The target is a bacterial MPN domain-containing protein, or possibly one domain of it. Its binding site spans helices, strands and loops, and mixes nonpolar side chains with charged and polar groups.

Target sequence: MLIISQQLLDEIFAYCHQGYPHEACGFVLGSVKEGRRCAQVIRNCSNIQNKLHAQDPKRYTRDAKTAYSIDPKEMQEAEELAKKKGHEILSIYHSHPEHGVYFSDEDKGMAAPWGEPLFPQLSYIVVSVYNGRVKEASEFLWNSDQKNFIEKKIL

Starting design, a helical minibinder of 86 residues: SLKERVEKYEKKVDKIIAEFNKKGAWGLSDEERKKLAKEFVKLLDDTKDDPELYTSGKAQLMWKALADNGMIPYLKKAYKELKKKQ

Modelled complex:
């Protein structure tokens, strides 16, 4: 599970607060030291779901209040930032405005479209925001023995 | 060498990224999406036994970009078709 300072958590939570009532999203960059996944940088990203929904509502049926999509350009920028700093992509985070912390069937379908993830060391952080305030957060990471994502509470 | 294998692999991922971005997520036809999905799935299958290729995160980010931009059904179909041939 991810080792993350309160300072970096506060960066994530501030961005989730700023994005309310829309889903916020971004990346956690860092290093793996002796098997420990150490967070070092937060890369906040734009949620382009409203653009996708407006342009193709049949394919993208939900708006940014209940879904998120990261711009491919910002994903490329996150990869370039990771290379510049000598980091790996450790986690993807997103917020759930007015909903609890859970890793939904849709989230699992995106992460593990064939029943197992291609990248089992990539974790997902979900941040619950009620009435503009962060209430809960958890990390979800694939566990191969259980063949499921395992939740560890952050907040 | 590992460096040469990583560079060759990342060039292939970069080519897929460039094709996906050529028209943007909104401009790709059904056939273009099918072709890109087959290319990506084949690349991952060809490299699955060399996990050192994936430590840079480039493949993970490409996967996420494709998944976020309506490619999951195409990727699932491409995966099924690849496995039938094996």
């Amino acid at each position: 599970m991810l080792i993350i300072s309160q300072q970096l958590l506060d960066e994530i939570f501030a961005y989730c607060h700023q994005g309310y009532p829309h889903e916020a999203c971004g990346f956690v960059l860092g290093s793996v030291k002796e098997g420990r996944r150490c967070a070092q940088v937060i890369r906040n990203c734009s949620n382009i779901q409203n653009k996708l929904h407006a342009q193709d509502p049949k394919r993208y049926t939900r708006d940014a209040k209940t879904a998120y999509s990261i711009d491919p350009k910002e994903m490329q920028e996150a990869e370039e930032l990771a290379k510049k700093k000598g980091h790996e992509i450790l986690s993807i985070y997103h917020s759930h405005p007015e909903h609890g912390v859970y890793f939904s069937d849709e989230d699992k379908g995106m992460a593990a479209p064939w029943g197992e993830p291609l990248f089992p060391q990539l974790s997902y952080i979900v941040v619950s925001v009620y009435n503009g305030r962060v209430k809960e957060a958890s990390e979800f990471l694939w566990n191969s023995d259980q063949k499921n994502f395992i939740e560890k509470k952050i907040l | 060498s590992l460096k040469e294998r990583v560079e060759k692999y990342e060039k292939k991922v970069d080519k897929i990224i460039a094709e996906f971005n050529k028209k943007g997520a909104w401009g790709l036809s059904d056939e273009e999406r099918k072709k890109l999905a087959k290319e990506f799935v084949k690349l991952l299958d060809d490299t699955k036994d060399d996990p050192e290729l994936y430590t840079s995160g480039k493949a993970q980010l490409m996967w996420k970009a494709l998944a976020d931009n309506g490619m999951i059904p195409y990727l699932k179909k491409a995966y099924k078709e690849l496995k039938k041939k094996q």

All structures and binding outcomes described here are computed, not measured. Each step modifies the best design so far and is compared with it.

The first step, K58L in helix 4, is predicted to impair binding severely. Binder Lys58 forms a salt bridge with target Glu79, despite the like charge of nearby Lys83. With leucine, no reliable pose emerges, which suggests that this spot favors a charged partner. The starting design stays.

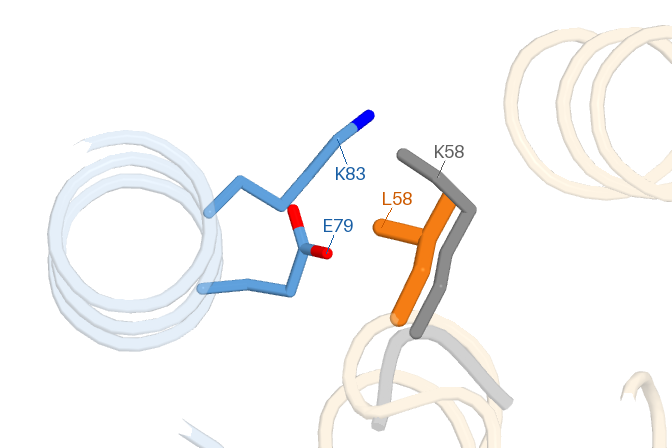
Close-up of K58L by target Glu79 and Lys83, with the old side chain gray, the new one orange and target residues blue. Throughout, dashed lines are the polar contacts of just the one model drawn; the text goes by what most predictions agree on, which may be fewer bonds.

A67Y/D68S/G70D, in helix 4 and the following loop, underperforms in silico and is dropped. Binder Tyr67 reaches target Tyr68, Met75, Ile92 and Met110, and the new Asp70 pairs with target Arg59. However, binder Ser68 lacks the aspartate's hydrogen bonds to target Ser69 and Ile70, and the pose shifts. No single swap can be blamed.

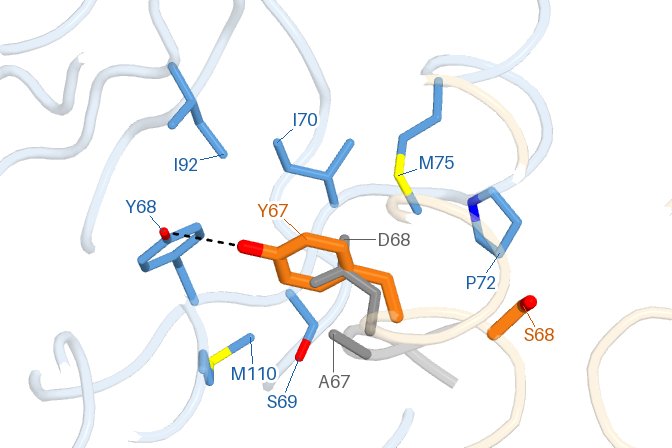
D68S and A67Y near target Tyr68, Ser69, Ile70 and Met110, with the old binder overlaid on the new pose.

Q60L, in helix 4, is predicted to improve binding greatly and is carried forward. The glutamine lies against target Phe119 and Leu122; leucine keeps both and adds Ile89. Replacing a polar amide with hydrocarbon probably suits this greasy pocket.

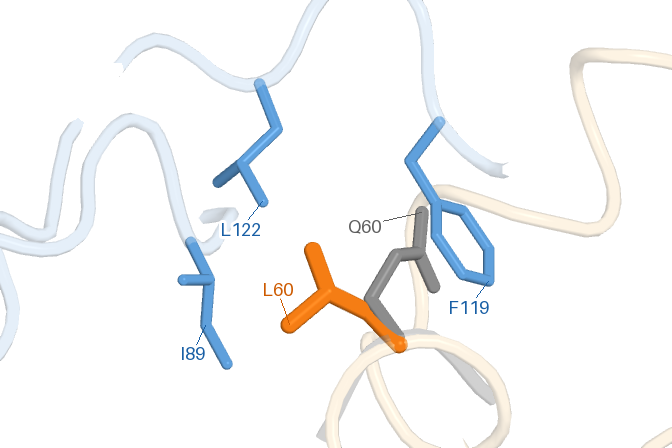
Q60L with target Ile89, Phe119 and Leu122.

E10Y/V41L/A59G, spread over helices 1, 2 and 4, underperforms by a wide margin in silico and is discarded. Binder Tyr10 gives up the salt bridge to target Lys83, and Gly59 only grazes target Phe119, where alanine rested. Binder Leu41 still meets target Trp114. Lost charge pairing, lost packing and glycine's poor helix propensity could all contribute.

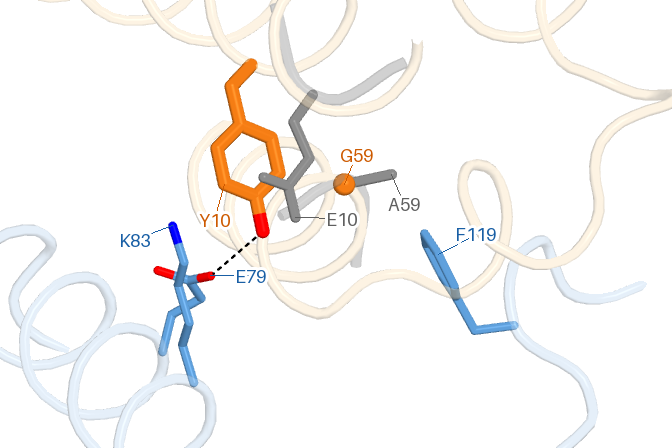
E10Y and A59G with target Glu79, Lys83 and Phe119.

I72L, in helix 5, is predicted to impair binding sharply, so isoleucine stays. It touches target Met110 and Pro113, whereas leucine keeps only Met110. The different branching may fit less well, although the contacts hardly explain so large an effect.

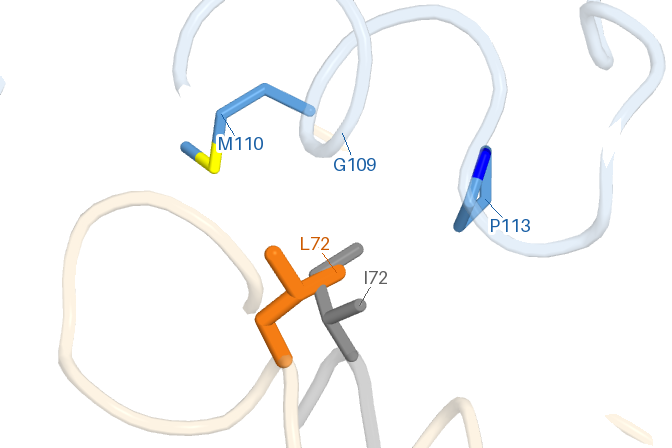
I72L with target Gly109, Met110 and Pro113.

The helix 4 pair A59M/W63V also underperforms badly in silico and is rejected. Binder Met59 stays on target Phe119. Binder Trp63 hydrogen-bonds to the target's Met110 backbone and covers Met110, Ala111, Leu118, Phe119 and Tyr124, while valine reaches only Leu118 and Phe119. Losing the broad ring is the likelier cause, though it is not tested alone.

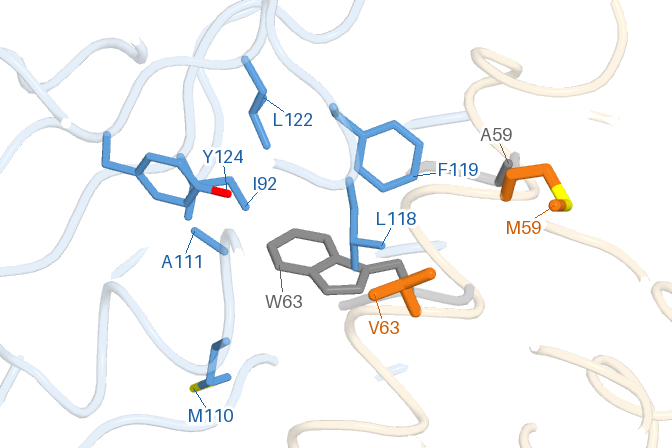
W63V and A59M with target Met110, Ala111, Leu118, Phe119 and Tyr124.

Y79F, in helix 5, is predicted to impair binding and is not kept. Both rings lie against target Trp114, although binder Val41 loses its contact there. No hydrogen bond to the target accounts for the apparent value of the hydroxyl.

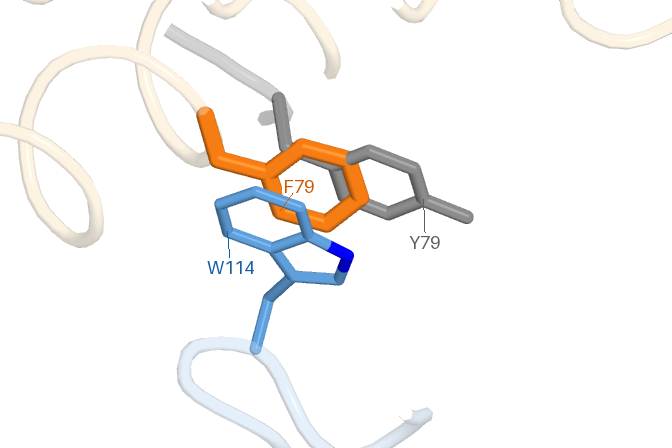
Y79F with target Trp114.

I17M/D68Q/N69H outperforms in silico and becomes the best design so far. Binder position 17, in helix 1, has no stable target contact before or after. In helix 4, Gln68 stays against target Ser69 and gains a hydrogen bond to the Ile70 backbone. In the next loop, binder His69 keeps the asparagine's hydrogen bond to target Tyr60 and adds packing on it and Leu52. Longer reach and a ring plausibly help, but the credit cannot be divided.

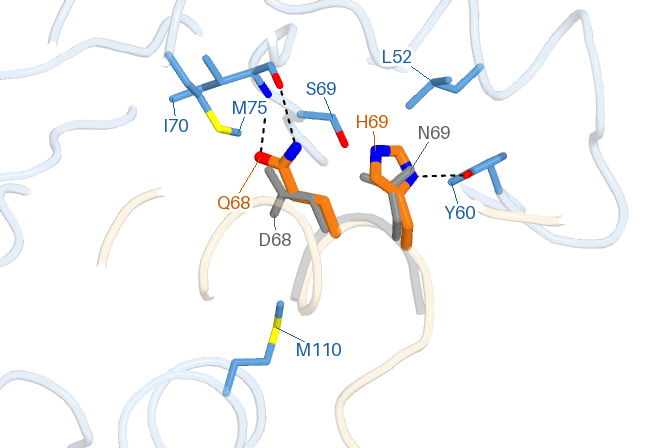
D68Q and N69H with target Leu52, Tyr60, Ser69 and Ile70.

For E10Y/S56E/K64F, the prediction is strongly impaired binding, and the swaps are dropped. Binder Glu10 loses its salt bridge to target Lys83, and loop position 56 its faint contact with target Glu79. In helix 4, Lys64 hydrogen-bonds to target Tyr68 and lies along Met75 and Ile92, but phenylalanine finds no lasting partner. The pose shifts, perhaps because a rigid ring cannot replace a flexible, polar-tipped chain.

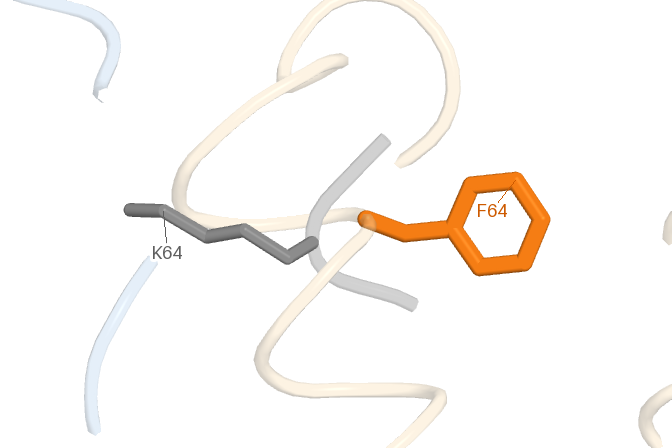
Close-up of K64F, with the old binder overlaid on the new pose and no target residue drawn.

I72A/Y79R, in helix 5, underperforms markedly in silico and is set aside. Alanine no longer reaches target Met110, while arginine still lies against target Trp114. The shortened side chain is a plausible cause, but the lost aromatic ring may matter too.

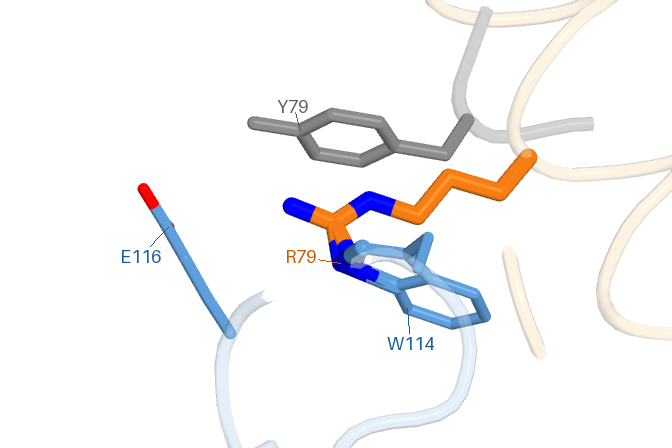
Y79R with target Trp114 and Glu116.

L60F is predicted to impair binding, so leucine remains in helix 4. Phenylalanine keeps target Phe119 and Leu122 but trades Ile89 for Ile92, and binder Trp63 leaves target Tyr124. The pocket seems to suit a medium aliphatic side chain better than a ring.

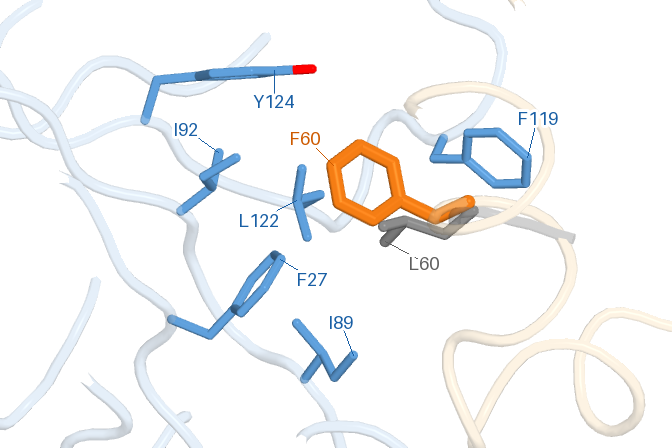
L60F with target Ile89, Ile92, Phe119, Leu122 and Tyr124.

Y54M/A67I/Q68M, in helices 3 and 4, performs about the same in silico and is not adopted. Binder Met54 stays on target Phe119 and makes a backbone hydrogen bond to Gln121, while Ile67 firms up a marginal contact with target Met110. Binder Met68 trades the hydrogen bond to target Ile70 for packing across Tyr68, Ser69, Ile70 and Met75. Gains and losses may cancel.

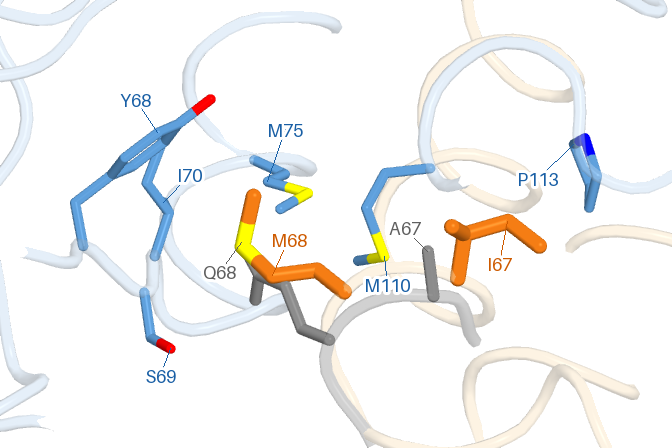
Q68M and A67I with target Tyr68, Ser69, Ile70, Met75 and Met110.

L44K/K64E is predicted to improve binding, and both swaps are retained. In helix 2, Lys44 keeps the leucine's contact with target Leu118 and adds Trp114, whose ring can accommodate a long lysine chain. Binder Glu64 stays on target Met75, exchanges Tyr68 and Ile92 for Leu122, and hydrogen-bonds to Tyr124. Since both lysine and glutamate find a tyrosine, a polar tip may matter more here than a particular charge. Neither swap is isolated.

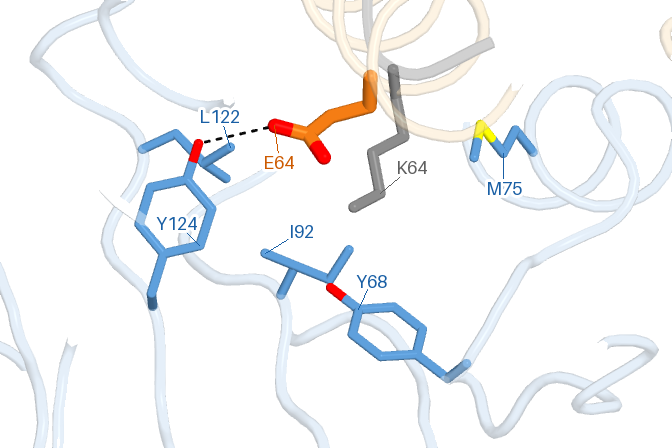
K64E with target Tyr68, Met75, Ile92, Leu122 and Tyr124.

A59F/W63Y, in helix 4, underperforms in silico and is discarded. Binder Phe59 touches target Phe119, as alanine does. Binder Trp63 now rests on target Pro113, Trp114 and Phe119; tyrosine gives up Trp114 but adds Leu118, Met110 and a hydrogen bond to the Met110 backbone. Binder Trp26, meanwhile, loses target Tyr60 and Asp71. The local contacts do not explain the decline.

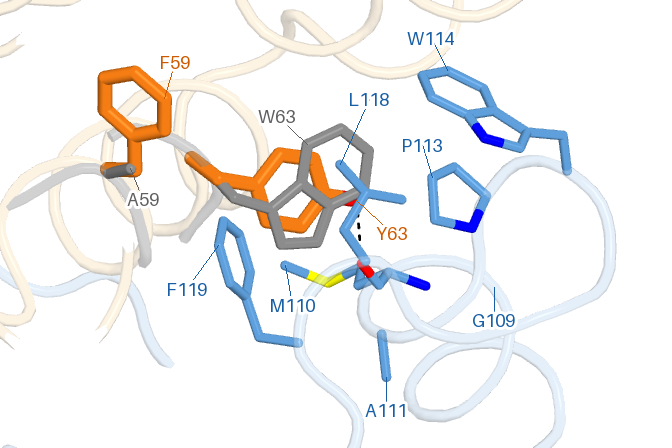
W63Y and A59F with target Met110, Pro113, Trp114, Leu118 and Phe119.

W63F leaves predicted binding essentially unchanged, and tryptophan is kept. Phenylalanine holds target Pro113 and Phe119 and exchanges Trp114 for Leu118. A broad aromatic face therefore seems sufficient here, without the indole nitrogen.

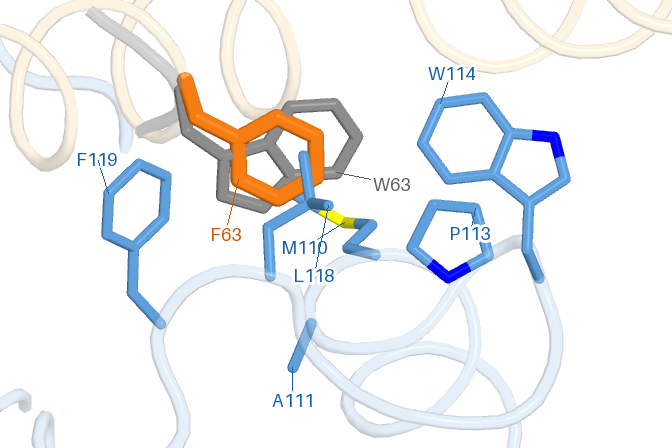
W63F with target Pro113, Trp114, Leu118 and Phe119.

K76S, in helix 5, is predicted to impair binding and is rejected. Lysine lies against target Pro113, whereas serine only brushes Trp114. The long hydrocarbon stem of lysine probably supplies useful packing.

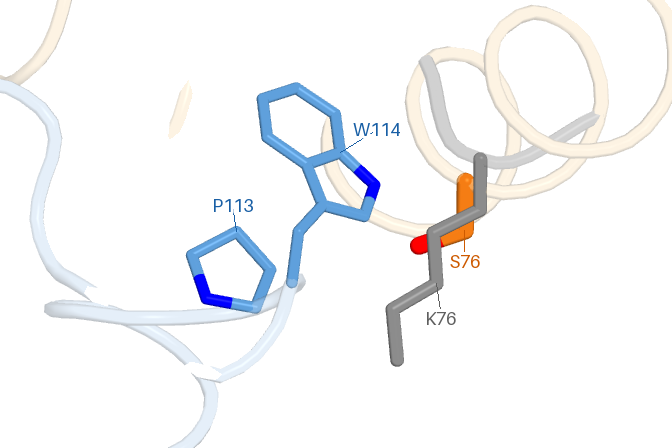
K76S with target Pro113 and Trp114.

A59V/L61I/Y79F underperforms in silico and is not carried forward. Binder Val59 and Phe79 keep target Phe119 and Trp114, respectively. In helix 4, Leu61 contacts target Phe27, Met75, Glu79 and Ile89, but isoleucine loses Phe27 and Ile89 and picks up Gln76. This retreat from the nonpolar pocket may hurt, although Y79F is already unfavorable alone.

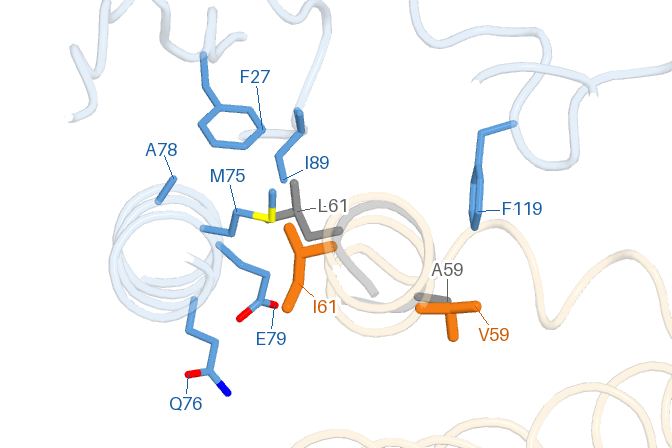
L61I and A59V with target Phe27, Met75, Gln76, Glu79, Ile89 and Phe119.

M17I/Q68D, which restores two starting residues, is predicted to impair binding heavily and is dropped. Binder position 17 loses a slight touch on target Pro72. Binder Gln68 hydrogen-bonds to the target's Ile70 backbone and lies against Met75, whereas aspartate makes only a backbone hydrogen bond to target Tyr60. Glutamine's reach is the likelier factor, though the swaps are not separated.

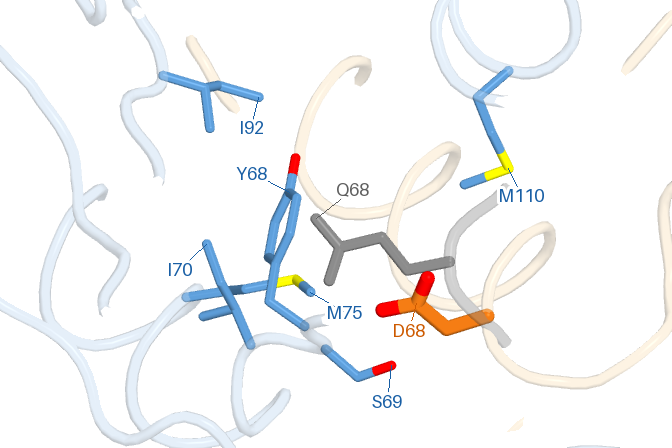
Q68D with target Tyr68, Ser69, Ile70 and Met75.

The overall best design carries I17M/L44K/Q60L/K64E/D68Q/N69H. It far outperforms the starting design in silico, with a confidently predicted interface.

Final sequence: SLKERVEKYEKKVDKIMAEFNKKGAWGLSDEERKKLAKEFVKLKDDTKDDPELYTSGKALLMWEALAQHGMIPYLKKAYKELKKKQ

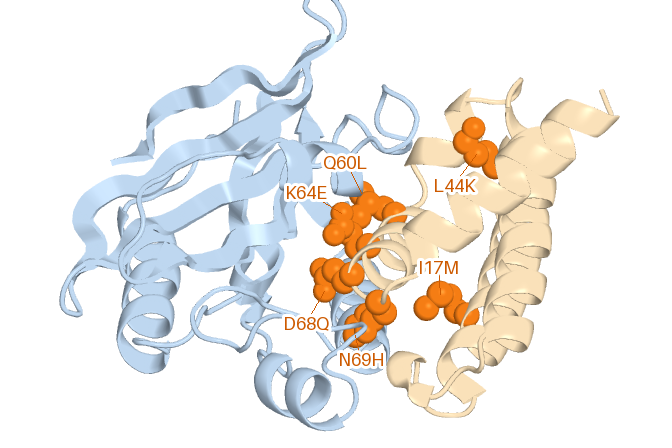
The final complex, with the target pale blue, the binder pale orange and side chains that differ from the start shown as orange spheres.

The predictions favor an interface centered on binder helix 4. Leucines at binder positions 60 and 61 fill the nonpolar surface formed by target Phe27, Met75, Ile89, Phe119 and Leu122, and tryptophan or phenylalanine at 63 covers target Pro113 and Phe119. Around this core, they favor Lys58 beside target Glu79, and Ile72, Lys76 and Tyr79 along the target's Met110 to Trp114 stretch. With less certainty, because the swaps come in groups, they favor binder Lys44 on target Trp114, Glu64 toward Tyr124, a long side chain such as Gln68 by Ile70, and His69 by Tyr60.

Single swaps argue against leucine at binder position 58 or 72, glutamine or phenylalanine at 60, serine at 76 and phenylalanine at 79. Grouped swaps also caution against replacing Glu10 or Ala59, shrinking position 63, 68 or 72, and placing isoleucine at 61 or a ring at 64. Even conservative swaps can carry a predicted cost at this site, and added contacts do not guarantee a gain.